# Side-chain replacements in a minibinder against RNA polymerase subunit sigma-24

The target was RNA polymerase subunit sigma-24 from Actinomycetes. The site was a largely helical surface, with aromatic residues and alanines bordered by polar and charged side chains.

Target sequence: MQDEQDDDGPLWTRARSNDGTAFAELFDRHRPRVYRRALSLLGDVHDAEDVTAAAFYELWRKRRTVPLVAGSVLPWLLVTAVNLGRNSRRAAARYRKLLDRLPREEEHVDPVDPADAEVRQRLEESLRGLSPTDAALLVLTTLEDLPVWQAAAAVGLQPPAARVRLHRVRKRLRADLHDLDPTLRSAPGGTA

Starting sequence of the 63-residue binder: GVEEILEMFREMIEEKKGRMTEEEKQELLQEIYDEIDELVEKGILTKLEAIYLIAQIQEIINN

Co-folded model of the target and the binder:
């Protein structure tokens, strides 16, 4: 059972006591996954590198207070990376990656005219409106495939409360996305 | 750059190496870590460079 997951316990005990080598081992162990998540949220290699380093540096600074979740610091790191990315000037871009279903036609140029711009703006407003807790729950359960109880622990909630919040968030996003969902199937003309 | 800062900390540690109790080592480590944090806040170090220094300082003080 414990062989299925990295057990950070021994390293974390040392790191909390100012052992920089133990901290470096934790950094090496978890950096690739934190980076992949940051990159998927931010879409920019340099922003992902910065958020990753910031999440680990925050872990170091708060080492005396951060709890393990299921024997790991990774859930906390992922929550922290999500929250740091939300506070960047590119917060809107990162939340578009949560949807990752629909390419924007791959054109670097946004459409000149207003319907697509308004759809993007309304989507960004919906995602920006999530609390940090709700955003982290969504990322951890939907993109990282963590069970709800682990995501709940990572954000400091009991599992039932996390389930209620996550249900509400998903329902709201589905409603907003349904409003944004292409009605292209029923669009009357406009062959491009 | 980061290597110059590392050498500064190395010289500071080497002056005292072998003459420190464990309590004195912890005090020196904390002092160095506080300095690193200040350099990050001033923008002199990136956070990645700080993580690198934290690892190197531990290696130096225990040698």
């Amino acid at each position: 059972m414990q062989d299925e997951q990295d057990d950070d316990g021994p390293l974390w005990t040392r790191a909390r006591s100012n052992d920089g080598t133990a901290f470096a081992e934790l950094f090496d162990r978890h950096r690739p996954r934190v980076y992949r998540r940051a990159l998927s949220l931010l879409g920019d290699v340099h922003d992902a590198e910065d958020v990753t380093a910031a999440a680990f540096y925050e872990l170091w600074r708060k080492r005396r207070t951060v709890p393990l979740v299921a024997g790991s610091v990774l859930p906390w790191l992922l929550v922290t990376a999500v929250n740091l990315g939300r506070n960047s000037r590119r917060a809107a871009a990162r939340y578009r990656k949560l949807l990752d279903r629909l390419p924007r036609e791959e054109e670097h140029v946004d459409p000149v005219d207003p319907a697509d711009a308004e759809v993007r703006q309304r989507l960004e407003e919906s995602l920006r409106g999530l609390s940090p807790t709700d955003a982290a729950l969504l990322v951890l359960t939907t993109l990282e495939d963590l069970p709800v109880w682990q995501a709940a622990a990572a954000v400091g909630l009991q599992p039932p409360a996390a389930r209620v919040r996550l249900h509400r968030v998903r329902k709201r996003l589905r409603a907003d996305l349904h409003d944004l969902d292409p009605t292209l199937r029923s669009a009357p003309g406009g062959t491009a | 750059g980061v290597e110059e800062i590392l050498e500064m900390f190395r010289e500071m540690i080497e002056e005292k190496k072998g003459r420190m109790t464990e309590e004195e080592k912890q005090e020196l480590l904390q002092e160095i870590y506080d300095e690193i944090d200040e350099l990050v806040e001033k923008g002199i170090l990136t956070k990645l460079e700080a993580i690198y220094l934290i690892a190197q300082i531990q290696e130096i003080i225990n040698n």

All structures and effects on binding were computed, not measured.

In the starting model, binder helix 2 placed Q30 and Y33 in hydrogen bonds with target N18, and Y33 also lay against target W60. Binder D37 formed a hydrogen bond with target Y57 and a salt bridge with R61, while binder V40 rested on Y57. Helix 3 added mostly nonpolar contacts through K47, L48, A50, I51 and I54, and its Q58 bonded to the backbone of target G20. Each variant was made from, and compared with, the running best.

(1) The interaction between the target and the L29→R variant was predicted to suffer. Leucine, on helix 2, had only grazed target N18, whereas arginine lay against it and hydrogen-bonded to the backbones of S17 and N18. Binder Y33 also gained a bond to the backbone of target G20. These added contacts did not explain the decline, and the starting design was retained.

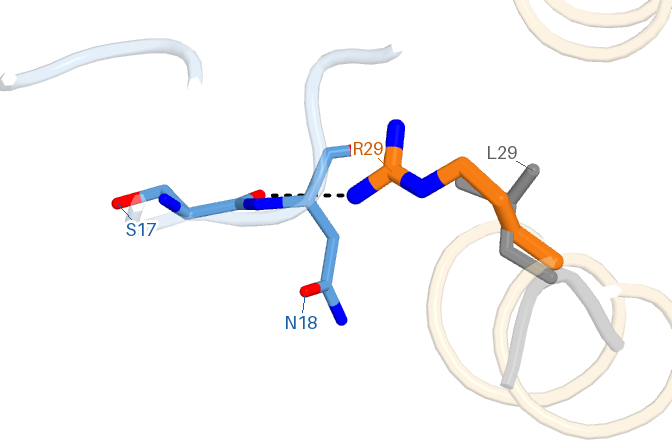
L29→R beside target S17 and N18, with the old side chain gray, the new one orange and target residues blue. Only one of the repeated predictions is pictured each time, with dashes for its possible hydrogen bonds; only those that persist from model to model count as bonds in the text.

(2) The predicted affinity of the Y33→I, K47→H variant decreased sharply. Y33 had spanned target N18 and W60, and K47 had covered target A53, A54 and Y57, but the variant could not be placed reliably. Loss of the tyrosine ring and hydroxyl was a plausible cause, although this pair alone could not separate the two replacements.

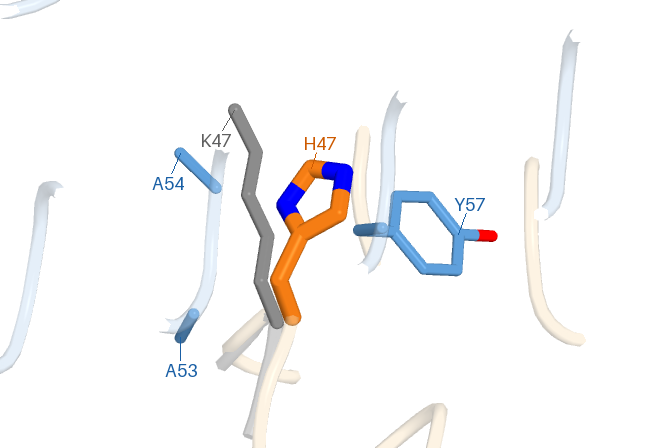
K47→H near target A53, A54 and Y57, with the variant superimposed on the earlier design's pose.

(3) Given E59→I, the binder was expected to bind the target better. Both side chains made only marginal contact with target T21 from helix 3, but neighboring binder Q58 now packed against T21 too. Exchanging a carboxylate for a nonpolar group may have let this end of the helix settle more favorably. The replacement was carried forward.

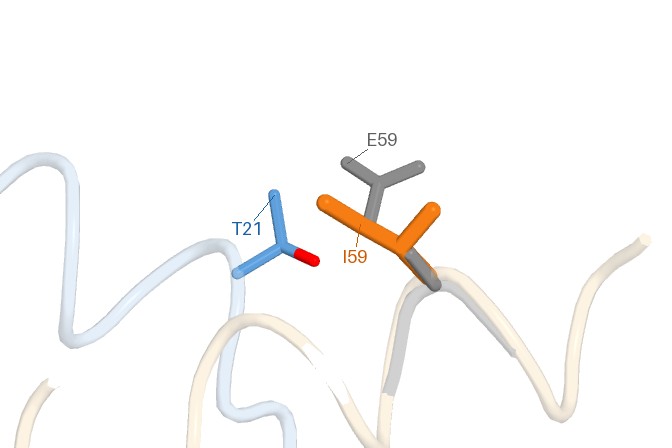
E59→I beside target T21.

(4) In terms of modelled binding, Y33→E was a large step backward from the running best. Tyrosine had bonded to the backbone of target N18 and packed against N18 and W60; with glutamate, no dependable complex emerged. A shorter, charged side chain was probably a poor partner for the tryptophan ring.

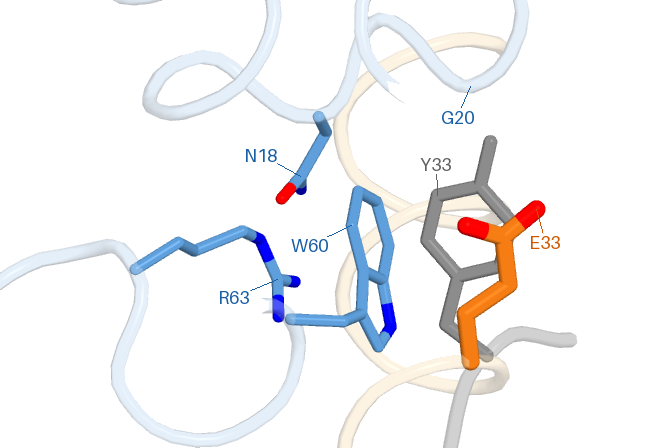
Y33→E overlaid on the earlier design's pose, with target N18, G20, W60 and R63.

(5) The Q30→Y variant lost predicted affinity. In the running best, glutamine hydrogen-bonded to target N18 and R64, whereas tyrosine held no persistent contact. A flexible amide can both donate and accept hydrogen bonds, and the rigid ring presumably could not bring its hydroxyl to the same partners.

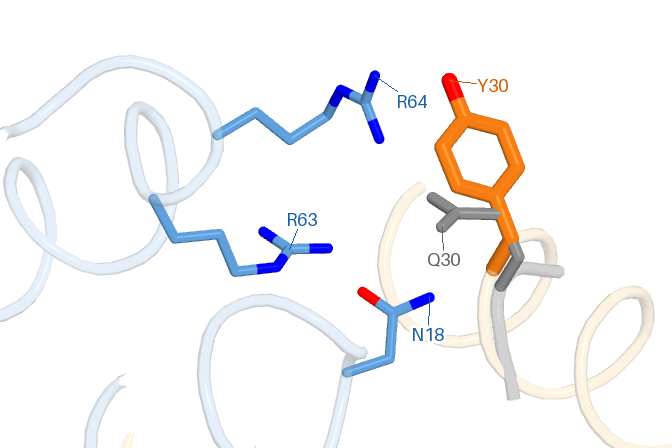
Q30→Y with target N18, R63 and R64.

(6) According to the structural model, Q26→K together with Y33→M greatly decreased binding. Q26, on helix 2, had only brushed target S17 and N18, while Y33 had engaged N18 and W60. The variant's placement was uncertain. Methionine's inability to stand in for tyrosine seemed the likelier cause, though a contribution from K26 could not be excluded.

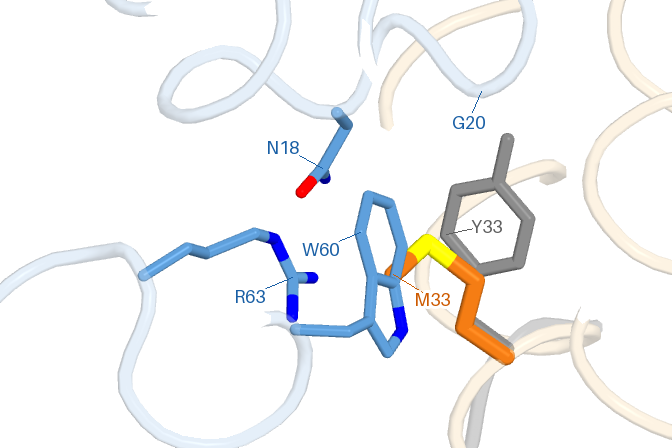
Y33→M near target N18, G20, W60 and R63, with the variant set on the earlier design's pose.

(7) The interaction between the target and the L29→K, K47→H variant was predicted to benefit. K29 turned a glancing contact with target N18 into packing and a backbone hydrogen bond. H47 covered target A53, A54 and Y57 as lysine had, while binder Q30 lost its bond to target R64. Neither replacement could be credited alone, particularly as arginine at position 29 had made similar contacts and fared worse. Both were carried forward alongside E59→I. The tolerance of histidine here also pointed to Y33→I as the main liability in variant 2.

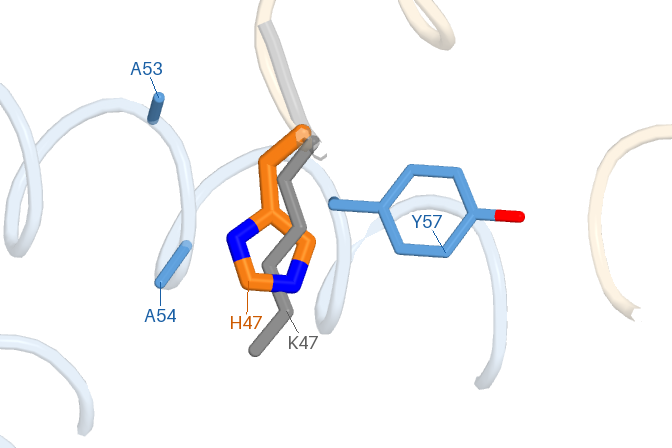
K47→H with target A53, A54 and Y57.

(8) The Q30→K variant's computed affinity for the target decreased. Glutamine's hydrogen bond to target N18 disappeared, and lysine found no lasting partner. Nearby target R63 and R64 may have disfavored a positive charge, but loss of the amide was the simpler explanation, since it also covered tyrosine.

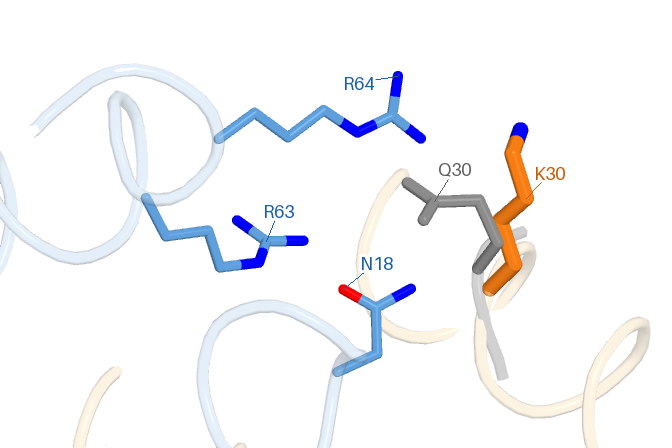
Q30→K with target N18, R63 and R64.

(9) With I51→L, the binder was expected to bind about as well as before. Leucine kept isoleucine's contacts with target F23, F27 and F56 and added Y57, while binder L48 lost contact with target F27 and binder I54 with target G20. The aromatic patch apparently accepted either aliphatic shape, with gains and losses offsetting each other. I51 was retained.

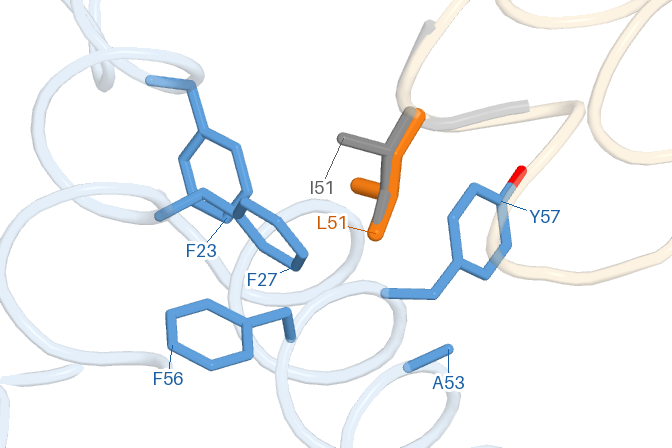
I51→L among target F23, F27, A53, F56 and Y57.

(10) For predicted binding, I54→F combined with Q58→I was a major setback. I54 had rested on target G20, Y57 and W60, and Q58 had lain along target D19, G20 and T21, bonding to the G20 backbone. The variant had no well-defined binding arrangement. Phenylalanine may have crowded the site, and an isoleucine side chain cannot hydrogen-bond, but these effects were not separated.

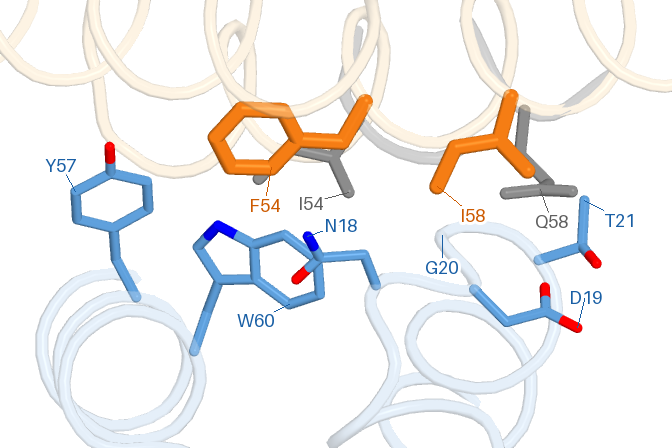
I54→F and Q58→I overlaid on the earlier design's pose, with target N18, D19, G20, T21, Y57 and W60.

(11) The V40→A, A55→M variant lost affinity in the model. Alanine at position 40 still reached target Y57. A55, on helix 3, had skimmed target G20, T21 and A24, whereas methionine packed against A24. Either thinner coverage of Y57 or extra bulk facing the target helix could have been responsible.

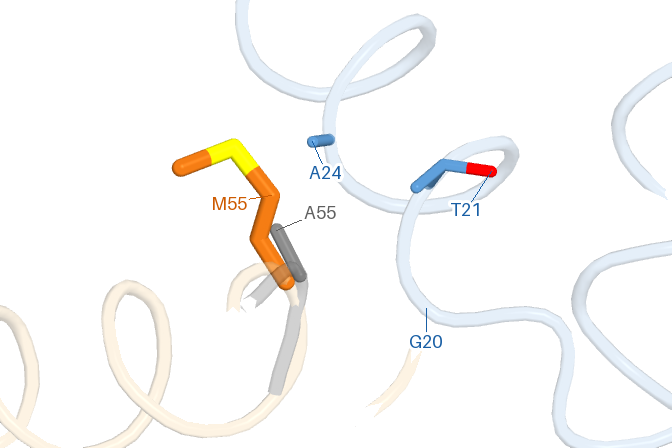
A55→M with target G20, T21 and A24.

(12) The model indicated that Y33→S greatly decreased binding. In the running best, tyrosine packed against target N18 and W60, now without its earlier hydrogen bond, and the serine variant could not be positioned with confidence. Together with the other replacements here, this suggested that the large aromatic ring mattered more than simply having a hydroxyl.

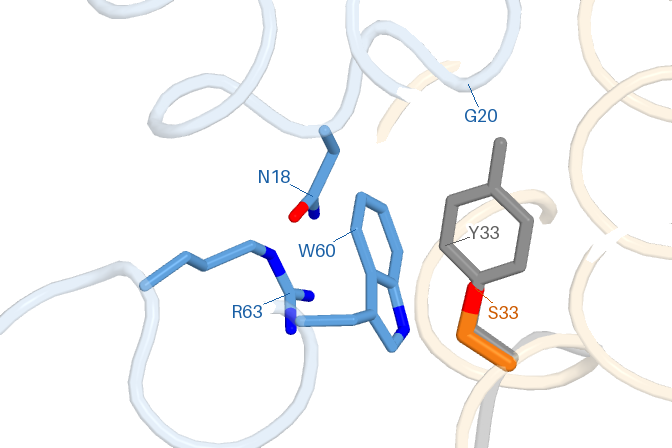
Y33→S superimposed on the earlier design's pose, with target N18, G20, W60 and R63.

(13) The interaction between the target and the A55→L variant was predicted to suffer severely. Leucine pressed against target T21 and A24, which alanine had scarcely reached, but binder L48, I54 and I59 lost their contacts with target F27, G20 and T21, respectively. The larger side chain probably wedged helix 3 away from the site, a reading also compatible with the methionine variant.

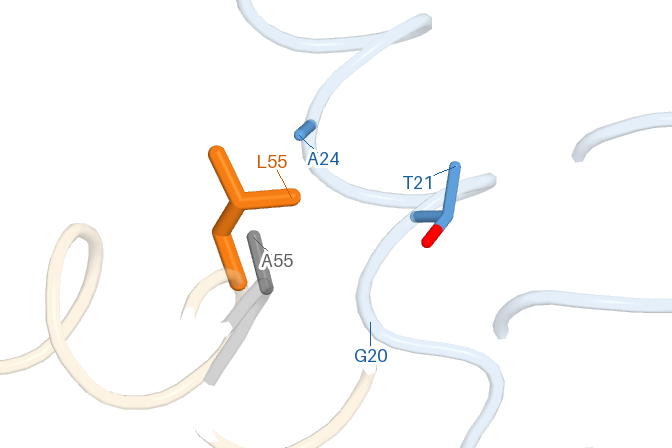
A55→L with target G20, T21 and A24.

(14) The H47→P variant's predicted affinity was essentially maintained. Proline preserved the packing against target A53, A54 and Y57, and binder L48 gained contact with A53. Position 47 lay near the start of helix 3, where proline is often tolerated, and seemed to supply packing surface rather than a particular charge. H47 stayed in the running best.

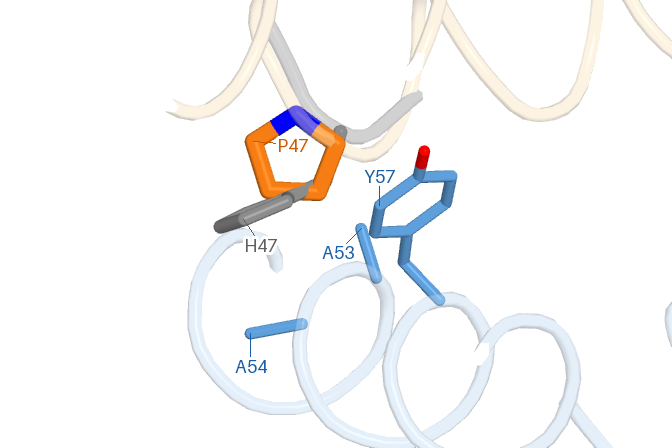
H47→P with target A53, A54 and Y57.

(15) Given A50→M and A55→S, the binder was expected to bind far worse. Methionine extended the contact at position 50 from target Y57 to W60, while serine, like alanine, hardly touched target G20, T21 and A24. Binder Y33 gained a bond to the target G20 backbone, and target F23 exchanged its contact with binder I51 for one with I54. Binder D37 lost both its hydrogen bond to target Y57 and its salt bridge with R61. Methionine's bulk may have disrupted these polar links, although serine's role was not isolated.

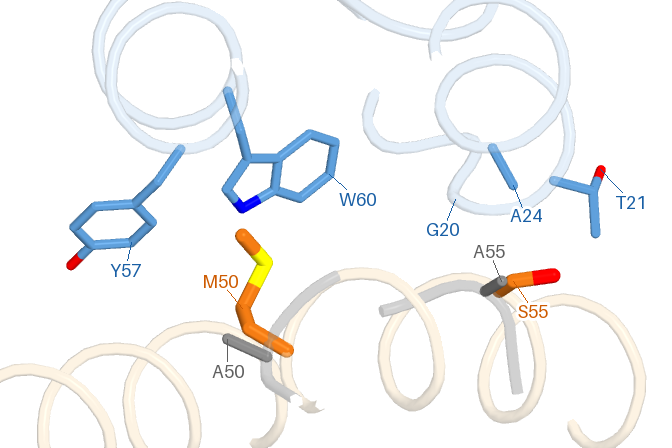
A50→M and A55→S with target G20, T21, A24, Y57 and W60.

(16) In terms of computed binding, I36→A fell far behind the running best. Both side chains, on helix 2, only grazed target Y57, and binder K29 lost its packing against target N18. These contacts did not account for so large an effect; isoleucine may have supported the packing of the binder's own helices.

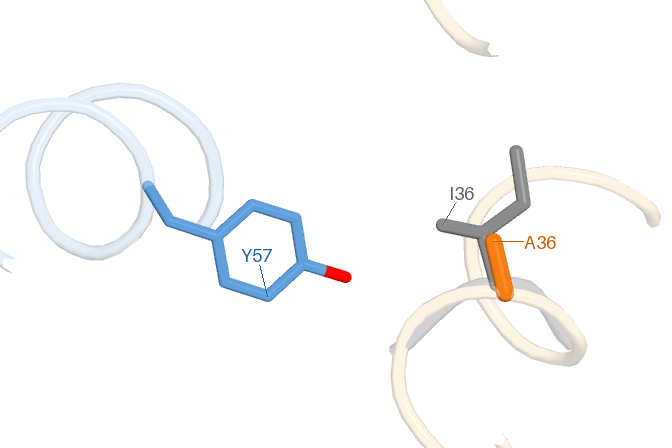
I36→A beside target Y57, with the old binder superimposed on the new pose.

The best design overall was variant 7, which carried L29→K, K47→H and E59→I. It had a confidently modelled interface and was predicted to bind far better than the starting design.

Final sequence: GVEEILEMFREMIEEKKGRMTEEEKQELKQEIYDEIDELVEKGILTHLEAIYLIAQIQIIINN

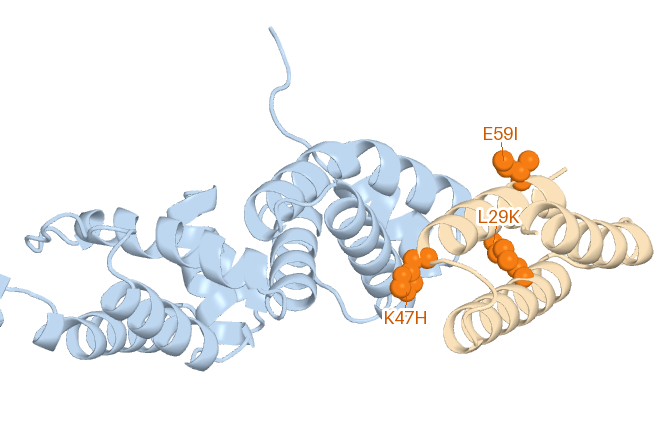
The final complex, with the target pale blue, the binder pale orange and the side chains from L29→K, K47→H and E59→I as orange spheres.

On binder helix 2, the predictions favored tyrosine at position 33 against target N18 and W60, glutamine at 30 for hydrogen bonding to N18, and isoleucine over alanine at 36. The links from binder D37 to target Y57 and R61 appeared worth preserving, though D37 itself was never replaced. K29 and H47 were favored as a pair.

On helix 3, they favored isoleucine or leucine at 51 against the target's phenylalanines, a side chain at 47 that covered target A53, A54 and Y57, and isoleucine over glutamate at 59. They also supported keeping I54, Q58 and a small residue at 50, on the evidence of paired replacements only. The changes to avoid were removing the ring at 33 or the amide at 30, truncating 36, and adding bulk at 55, where new local contacts could cost others along the helix.